Mutating an antibody Fv against a DUF6894 protein

The starting design is an antibody Fv that sits across a helical face and the neighbouring loops of its target, a DUF6894 domain-containing protein from Hyphomicrobiales. Every structure here, and every gain, loss or lack of change, is a computational estimate rather than a measurement.

Target: MKRYYFDLYNGDGLVSDENGQLFESPEQARAEAIRILHDIARDEMPDRDLVKITLKMRDTGGTQVLEASLTLNAAWTA

Starting design: VH: EVQLVESGGGLVKPGGSLKLSCTASGFTSSVLGMSWVRQTPEKRLEWVAFISGLWDSKYYPDTVKGRFTISRDNAENTLYLQMSSLKSEDTAIYYCARSEVSSRVYWGLGTTLTVSS VL: DIQMTQSPSSLSASLGGRVTITCKASQDVFNLVAWYQHKPGKGPRLLIHYASELAPGIPSRFSGSGSGRDYSFSISNLEPEDVATYYCLQYKSGRSFGAGTKLELK

Folding the sequences together gives this model.
């Protein structure tokens, strides 16, 4: 079991995770990070055409071990 | 110790207004989103308001839309629910809930609203 | 709003047994379903999220499954602490709870 921390970044703001969560593997932590990004996008962006949300996963030593981003860009082409 | 404490419940006549508060303490992380959820006398749970953590996007079910307003004051770690045009159907125990990045959801113990003549 | 039709409204089962509760959504919810346990005098407790994933610290005797509109939740090896009311919740669009299922022991 190893603890990982999920920090969120939207360009102007940072939401730090100071509690973290225990996982049996880094692969389980990665799957959780991606699910967190989806949940945030669903809640934060229903009325926006252009946003980017980045999640940075840290280990207990403070080392960033994963970075994942979700970008929404909706534009009329006609 | 992590706590969410609701306050402001009471007895109100139909058509009245009331503002609930929920103060968070002991949290060391920023919040992803917060909700108000009520339990009716029939023991049903109803979600009544949500505010997102990054951009304060606000959502309400049709049963309360236009009558209830969620807001928060991050400096005071306090969530609010402003309720107006109250109906007897709004009688319930009102809980606040807080989600964190690590998929943890914390709940208060509730505050009771009674809407009665 | 999306409606969640939860069945049954109550259950009675023996220690060590297994129970299953279902929820049907009024439209596709894409596995965005959670299951909560609620006991009097306490706030609700998240058990399952994303239809089948255990929340942190929840024992594996709780399980969830389903897709589309149809979702199931099961408790195996029932223990006395499992006496509670259980709710499904959709979070695809807004949030709406099922009507709840009260679980009692025989």
């Amino acid at each position: 079991m190893k603890r990982y921390y999920f920090d969120l970044y939207n360009g102007d703001g940072l939401v730090s995770d100071e509690n973290g969560q225990l996982f049996e593997s880094p692969e389980q932590a990665r799957a959780e990070a991606i699910r967190i990004l989806h949940d945030i996008a669903r809640d934060e962006m229903p009325d926006r055409d252009l946003v980017k949300i980045t999640l940075k996963m840290r280990d207990t030593g403070g080392t960033q071990v994963l970075e994942a981003s979700l970008t929404l860009n909706a534009a009329w082409t006609a | 110790e992590v706590q969410l404490v609701e306050s402001g419940g009471g007895l109100v006549k139909p058509g009245g207004s009331l503002k609930l508060s929920c103060t968070a303490s002991g949290f060391t992380s920023s919040v992803l989103g917060m909700s108000w959820v009520r339990q009716t006398p029939e023991k049903r749970l109803e979600w009544v308001a949500f505010i997102s953590g990054l951009w304060d996007s606000k959502y309400y079910p049709d049963t309360v839309k236009g009558r209830f307003t969620i807001s928060r004051d991050n400096a005071e770690n306090t969530l609010y629910l402003q309720m107006s045009s109250l109906k007897s159907e709004d009688t319930a125990i009102y809980y606040c809930a807080r989600s964190e990045v690590s998929s943890r959801v914390y709940w208060g113990l509730g505050t009771t609203l009674t809407v009665s003549s | 709003d999306i409606q969640m039709t939860q069945s049954p409204s109550s259950l009675s089962a023996s220690l060590g047994g297994r129970v299953t509760i279902t929820c049907k959504a009024s439209q596709d919810v894409f596995n965005l379903v959670a299951w909560y346990q609620h006991k009097p005098g306490k706030g609700p407790r998240l058990l399952i999220h994303y239809a089948s994933e255990l929340a942190p610290g929840i024992p594996s005797r709780f399980s969830g499954s389903g897709s589309g509109r149809d979702y199931s939740f099961s408790i195996s090896n029932l223990e006395p602490e499992d006496v509670a009311t259980y709710y499904c919740l959709q979070y695809k669009s807004g949030r709406s709870f099922g009507a709840g299922t009260k679980l009692e022991l025989k």

Numbering is sequential along each chain. Antibody residues are labelled heavy or light, and all others belong to the target.

The first heavy loop lies against Val15 and Glu18. The second gathers around Glu44, while the third reaches Phe6, Asp17, Asn19 and Glu32. The light chain meets the helical residues Arg35, Arg42 and Asp43. Each step starts from the best design so far, the current lead.

Step 1. We begin with light K92D, which is expected to help and becomes the current lead. Both side chains only graze Arg42. Elsewhere, heavy Ser30 gains a backbone hydrogen bond with Ser16, heavy Leu54 meets Val15, and light Tyr91 stops packing against Arg42. Removing a positive charge near an arginine may be the benefit, since no salt bridge appears.

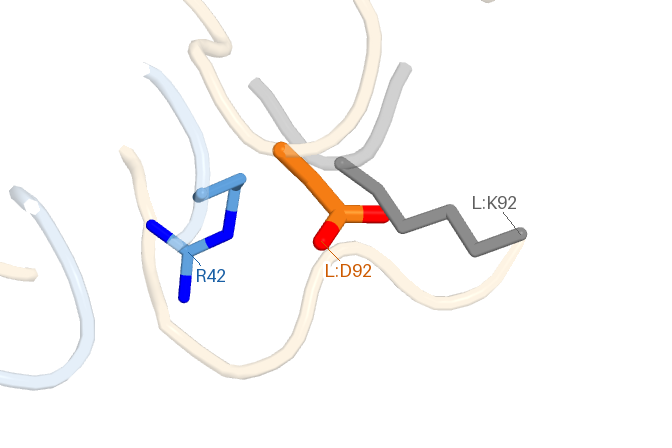
Light K92D beside Arg42, with the old side chain gray, the new one orange and target residues blue. In every panel, a dashed line is a polar contact in that particular model; a bond that most other predictions lack is treated as absent in the text.

Step 2. Heavy R104I is expected to hurt badly, so we leave it behind. Although the arginine lies near the like-charged Arg3, it rests against Asn19 and hydrogen bonds to the Gly20 backbone. Isoleucine's side chain cannot make that bond, which may be why the variant has no reliable placement on the target.

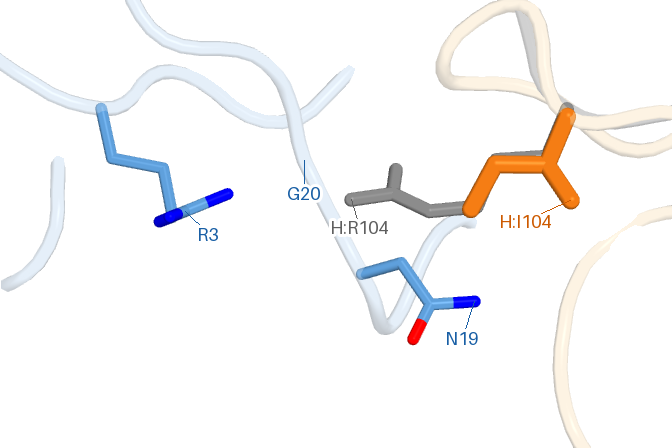
Heavy R104I, laid onto the earlier pose, with Arg3, Asn19 and Gly20.

Step 3. Next comes heavy S30D, which is expected to help, and we carry it forward. Aspartate preserves the serine's contact with Val15 and its hydrogen bonds to Ser16, and adds packing against Ser16. The slightly larger polar side chain seems to fit this loop more closely.

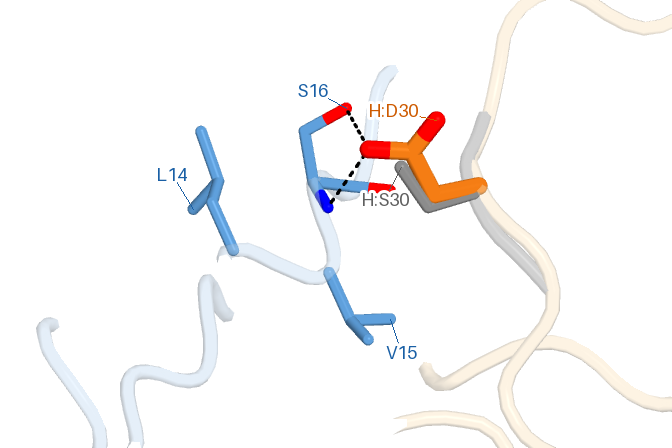
Heavy S30D with Leu14, Val15 and Ser16.

Step 4. The same exchange in the second loop, heavy S52D, is expected to hurt severely and is dropped. The serine touches Glu44 and hydrogen bonds to it, whereas the variant's position is uncertain. A likely cause is that a hydrogen bond donor gives way to an acid facing another acid.

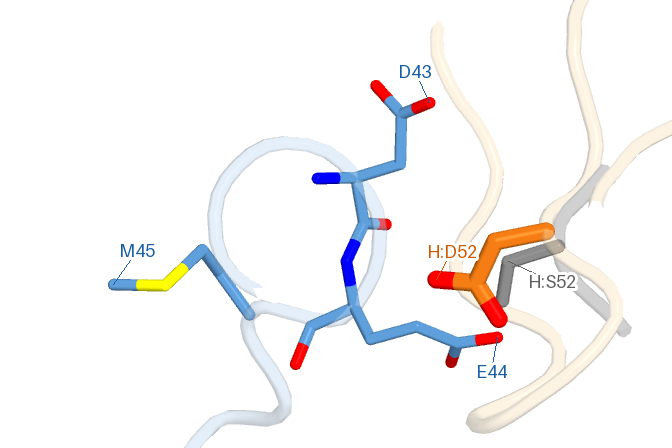
Heavy S52D, laid onto the earlier pose, with Asp43, Glu44 and Met45.

Step 5. Together, heavy S29H, S57R and R104Y are expected to hurt greatly, and the current lead stands. Beforehand, heavy Ser29 hydrogen bonds to Glu18 and Asn19, heavy Ser57 skims Asp43 through Pro46, and heavy Arg104 holds Asn19 and Gly20. No dependable complex emerges afterwards, and this step cannot divide the blame.

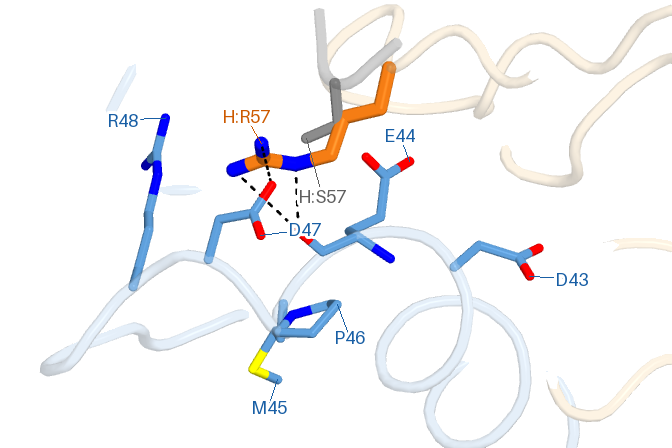
Heavy S57R with the target stretch from Asp43 to Arg48.

Step 6. Heavy G53N is expected to hurt a great deal, and we discard it. The glycine backbone hydrogen bonds to Glu44, while the variant cannot be placed with confidence. Perhaps there is no room for a side chain, or the loop needs glycine's flexibility.

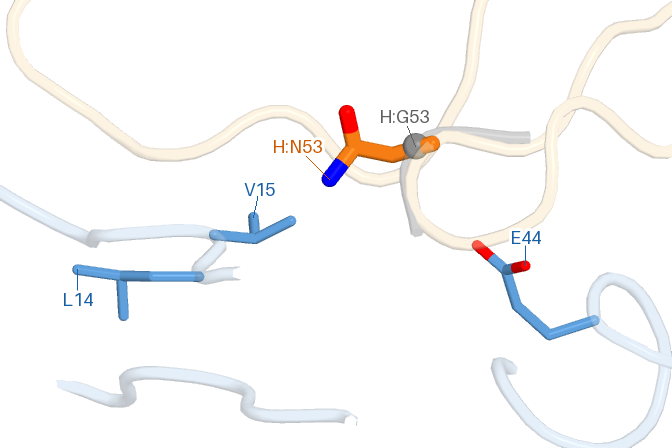
Heavy G53N, laid onto the earlier pose, with Leu14, Val15 and Glu44.

Step 7. Combining heavy T28Q and Y106S with light Y50Q is expected to hurt, so none is kept. Heavy position 28 loses Glu18, and heavy 106 loses its faint touch on Asn19. Light Gln50 stays against Arg35 and adds a hydrogen bond to Asp39. Meanwhile, heavy Ser29 changes its hydrogen bonds and heavy Asp30 leaves Val15. That disturbance may outweigh the new bond, though no mutation is isolated.

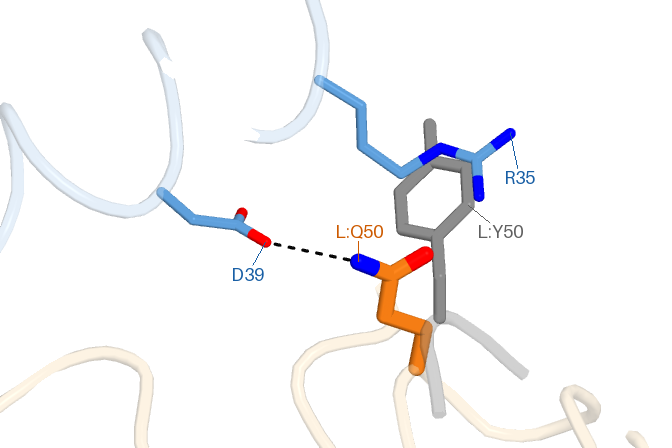
Light Y50Q with Arg35 and Asp39.

Step 8. Now we try heavy S103R. It is expected to help, giving us a new lead. The serine only brushes Gln21 and Glu32, but arginine packs against both and forms salt bridges with Glu32 and Asp39. Its length and positive charge appear well suited to these acids, about two helical turns apart.

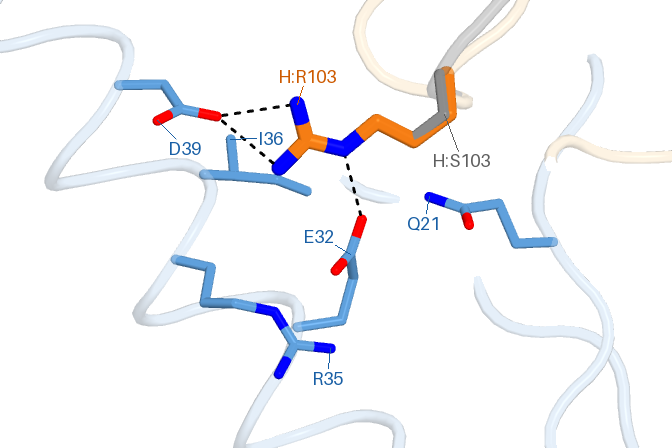
Heavy S103R with Gln21, Glu32, Arg35, Ile36 and Asp39.

Step 9. Next door, heavy R104F is expected to hurt sharply and is set aside. The arginine's contacts with Asn19 and Gly20 give way to an uncertain complex. Phenylalanine offers bulk but no side-chain hydrogen bond, suggesting that filling the space is not enough.

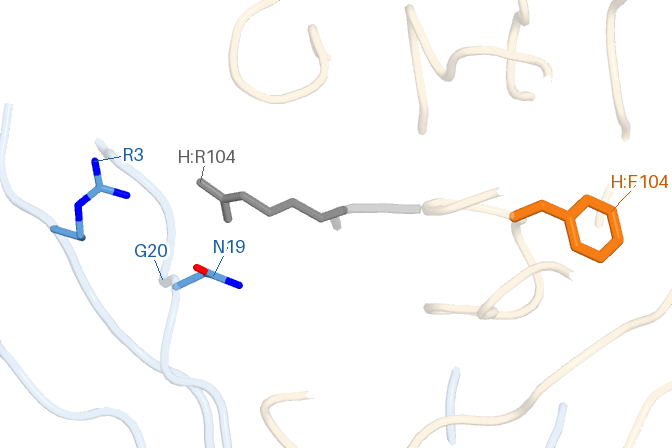
Heavy R104F, laid onto the earlier pose, with Arg3, Asn19 and Gly20.

Step 10. As a group, heavy S52G, heavy Y59D and light D92L are expected to help, and all enter the current lead. Their own contacts do not explain this: heavy 52 loses its hydrogen bond to Glu44, heavy 59 lets go of Asp43, and light 92 still only grazes Arg42. Nearby, however, heavy Leu54 trades packing against Glu44 for Ile40 and gains a backbone hydrogen bond to Asn10, while the heavy Asp56 backbone bonds to Glu44. The loop may be settling into a better fit, but we cannot credit any one mutation.

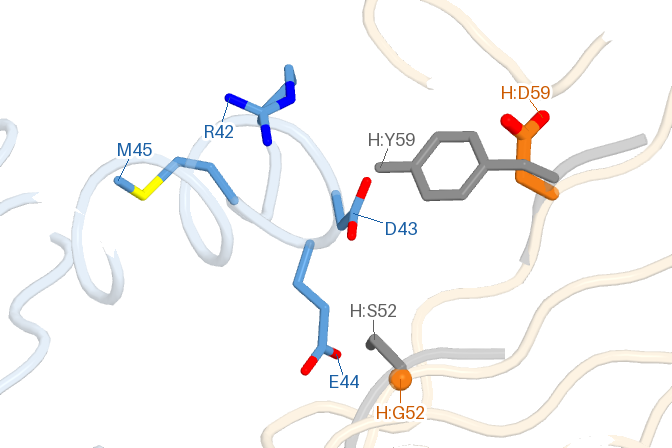
Heavy Y59D and S52G with Arg42, Asp43, Glu44 and Met45.

Step 11. Heavy L54M is expected to make little difference, so leucine stays. Methionine keeps the packing against Leu8, Asn10, Val15 and Ile40, along with the backbone bonds, and also reaches Tyr9. Either hydrophobic side chain seems to cover this patch adequately.

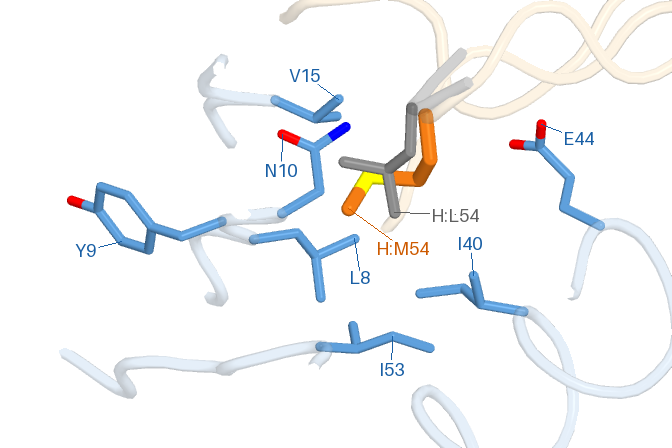
Heavy L54M with Leu8, Tyr9, Asn10, Val15, Ile40 and Glu44.

Step 12. For heavy W55F the expected effect is neutral, and we retain tryptophan. Both rings lie against Asn10, Glu44, Pro46, Val51 and Ile53, and the backbone bond to Glu44 survives. Heavy Leu54 shifts from Ile40 to Ile53. The smaller ring apparently does the same job.

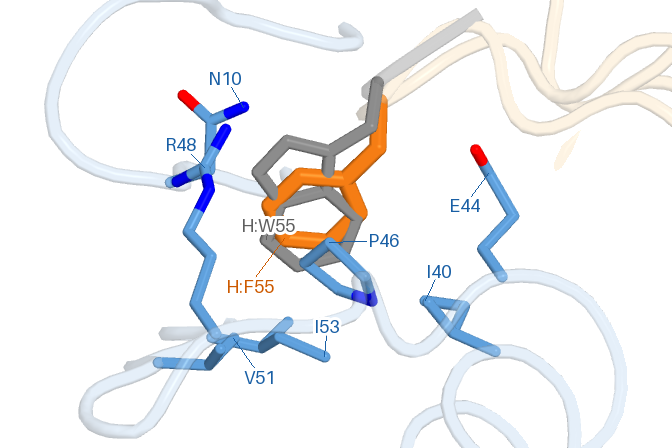
Heavy W55F with Asn10, Glu44, Pro46, Val51 and Ile53.

Step 13. Heavy S29T is expected to hurt badly and goes no further. Serine hydrogen bonds to the Glu18 and Asn19 backbones and the Asn19 side chain, whereas threonine makes no lasting contact. Heavy Asp30 also loses Val15 and its bonds to the Ser16 backbone. New contacts, including a salt bridge from heavy Arg104 to Asp17, do not compensate. An extra methyl group may be enough to unseat this loop.

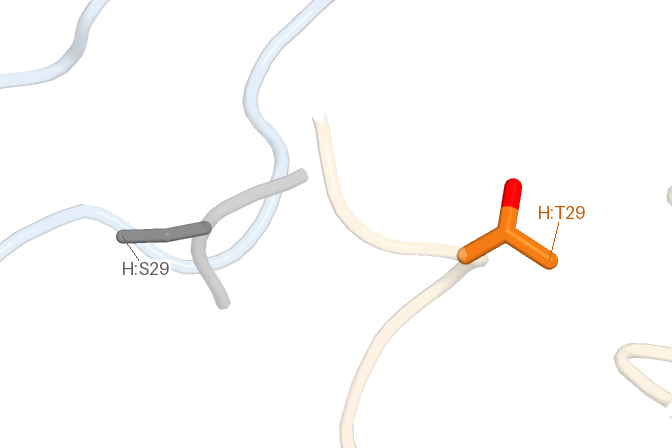
Heavy S29T, with the old binder laid onto the new pose and no target residue near enough to draw.

Step 14. On its own, heavy R104Y is expected to hurt severely, leaving the current lead unchanged. Tyrosine loses the hold on Asn19 and Gly20. Heavy Val31 picks up Leu8 and Val15, but heavy Ser29 loses bonds to Glu18 and Asn19, and heavy Asp30 leaves Val15. The arginine may therefore help seat the first heavy loop too.

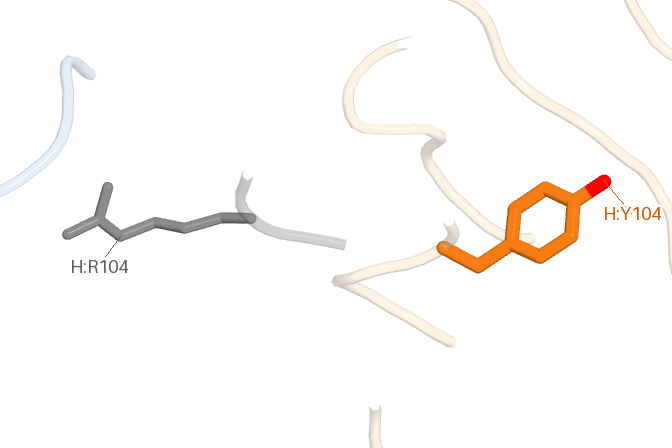
Heavy R104Y, with the old binder laid onto the new pose and no target residue near enough to draw.

Step 15. Heavy R103S and Y106V arrive with light R95Q, a set that is expected to hurt greatly and is not kept. Heavy 103 gives up its salt bridges to Glu32 and Asp39, light 95 its bridge to Asp43, and heavy 106 its glancing contact with Asn19. The first heavy loop loses contacts as well. Lost charge pairing is a plausible cause, consistent with step 8, but each mutation's share is unknown.

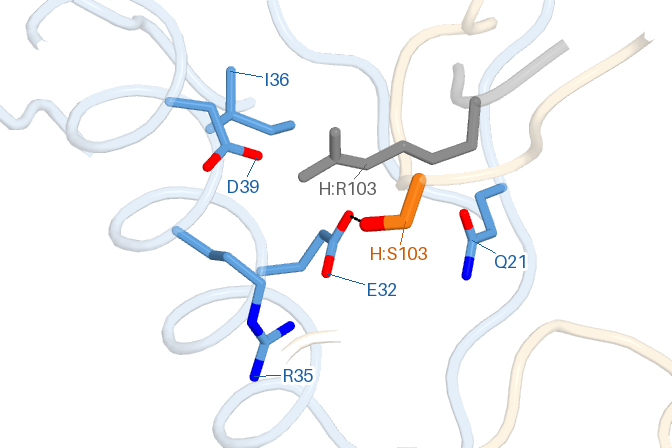
Heavy R103S with Gln21, Glu32, Arg35, Ile36 and Asp39.

Step 16. Light Y50N is expected neither to help nor to hurt, so tyrosine remains. In the current lead it lies against Arg35 and hydrogen bonds to Asp39, while asparagine scarcely reaches Arg35. Light Glu53 loses its salt bridge to Arg35, and heavy Arg103 gains packing against Glu32, possibly offsetting the losses.

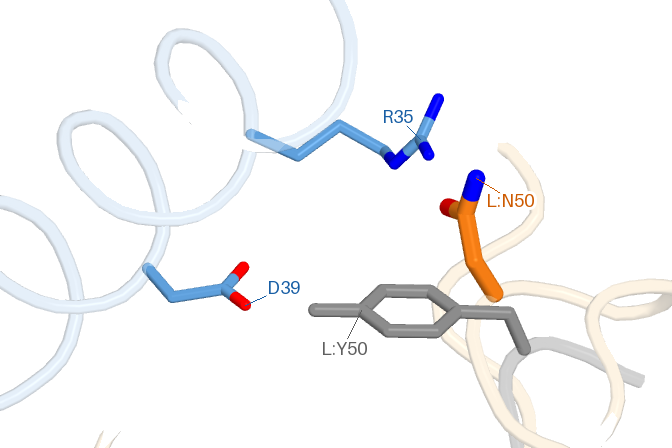
Light Y50N with Arg35 and Asp39.

Step 17. With light Y50T, little change is expected, and the current lead holds. Threonine keeps the Arg35 contact but lacks the Asp39 bond. Light Glu53 now packs against Arg35, and heavy Arg103 against Glu32. The tyrosine's hydrogen bond seems dispensable.

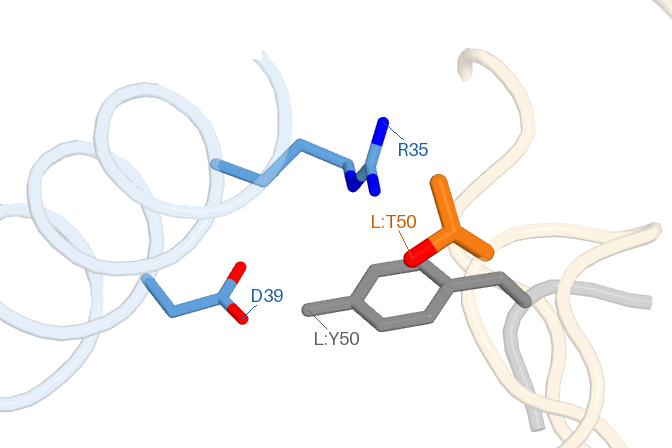
Light Y50T with Arg35 and Asp39.

The best design overall is the one from step 10. Relative to the start it carries heavy S30D, S52G, Y59D and S103R, plus light K92L. Together they are expected to help greatly, and the interface is predicted with confidence.

Final design: VH: EVQLVESGGGLVKPGGSLKLSCTASGFTSDVLGMSWVRQTPEKRLEWVAFIGGLWDSKDYPDTVKGRFTISRDNAENTLYLQMSSLKSEDTAIYYCARSEVSRRVYWGLGTTLTVSS VL: DIQMTQSPSSLSASLGGRVTITCKASQDVFNLVAWYQHKPGKGPRLLIHYASELAPGIPSRFSGSGSGRDYSFSISNLEPEDVATYYCLQYLSGRSFGAGTKLELK

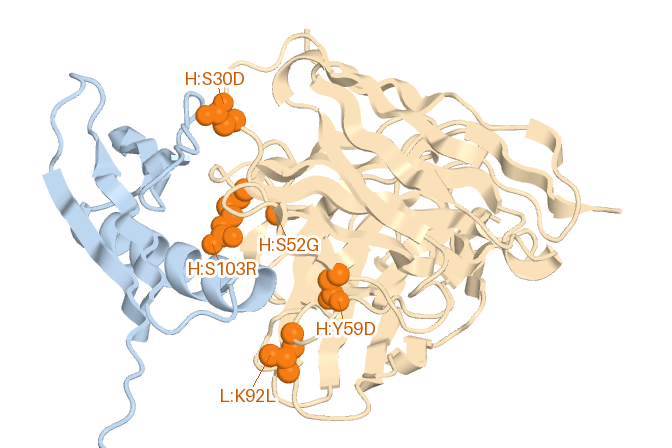
The whole final complex, with the target pale blue, the binder pale orange and side chains that differ from the start as orange spheres.

So what does this target want from a binder? Along its helix, the predictions favor long, positive side chains facing the acids: heavy Arg103 for Glu32 and Asp39 and, less certainly, light Arg95 for Asp43. Against the loop from Val15 to Gly20, they favor closely fitted hydrogen bonds from heavy Ser29, heavy Asp30 and heavy Arg104.

Around Glu44, they favor backbone hydrogen bonds from the second heavy loop, with a small, uncharged residue at heavy 52 and glycine at heavy 53. The adjoining hydrophobic surface accepts leucine or methionine at heavy 54, and tryptophan or phenylalanine at heavy 55. Light 50 tolerates smaller polar residues, and light 92 appears better without lysine.

The predictions argue against an acid at heavy 52, asparagine at heavy 53, even a little extra bulk at heavy 29, and a hydrophobic or aromatic replacement for heavy Arg104.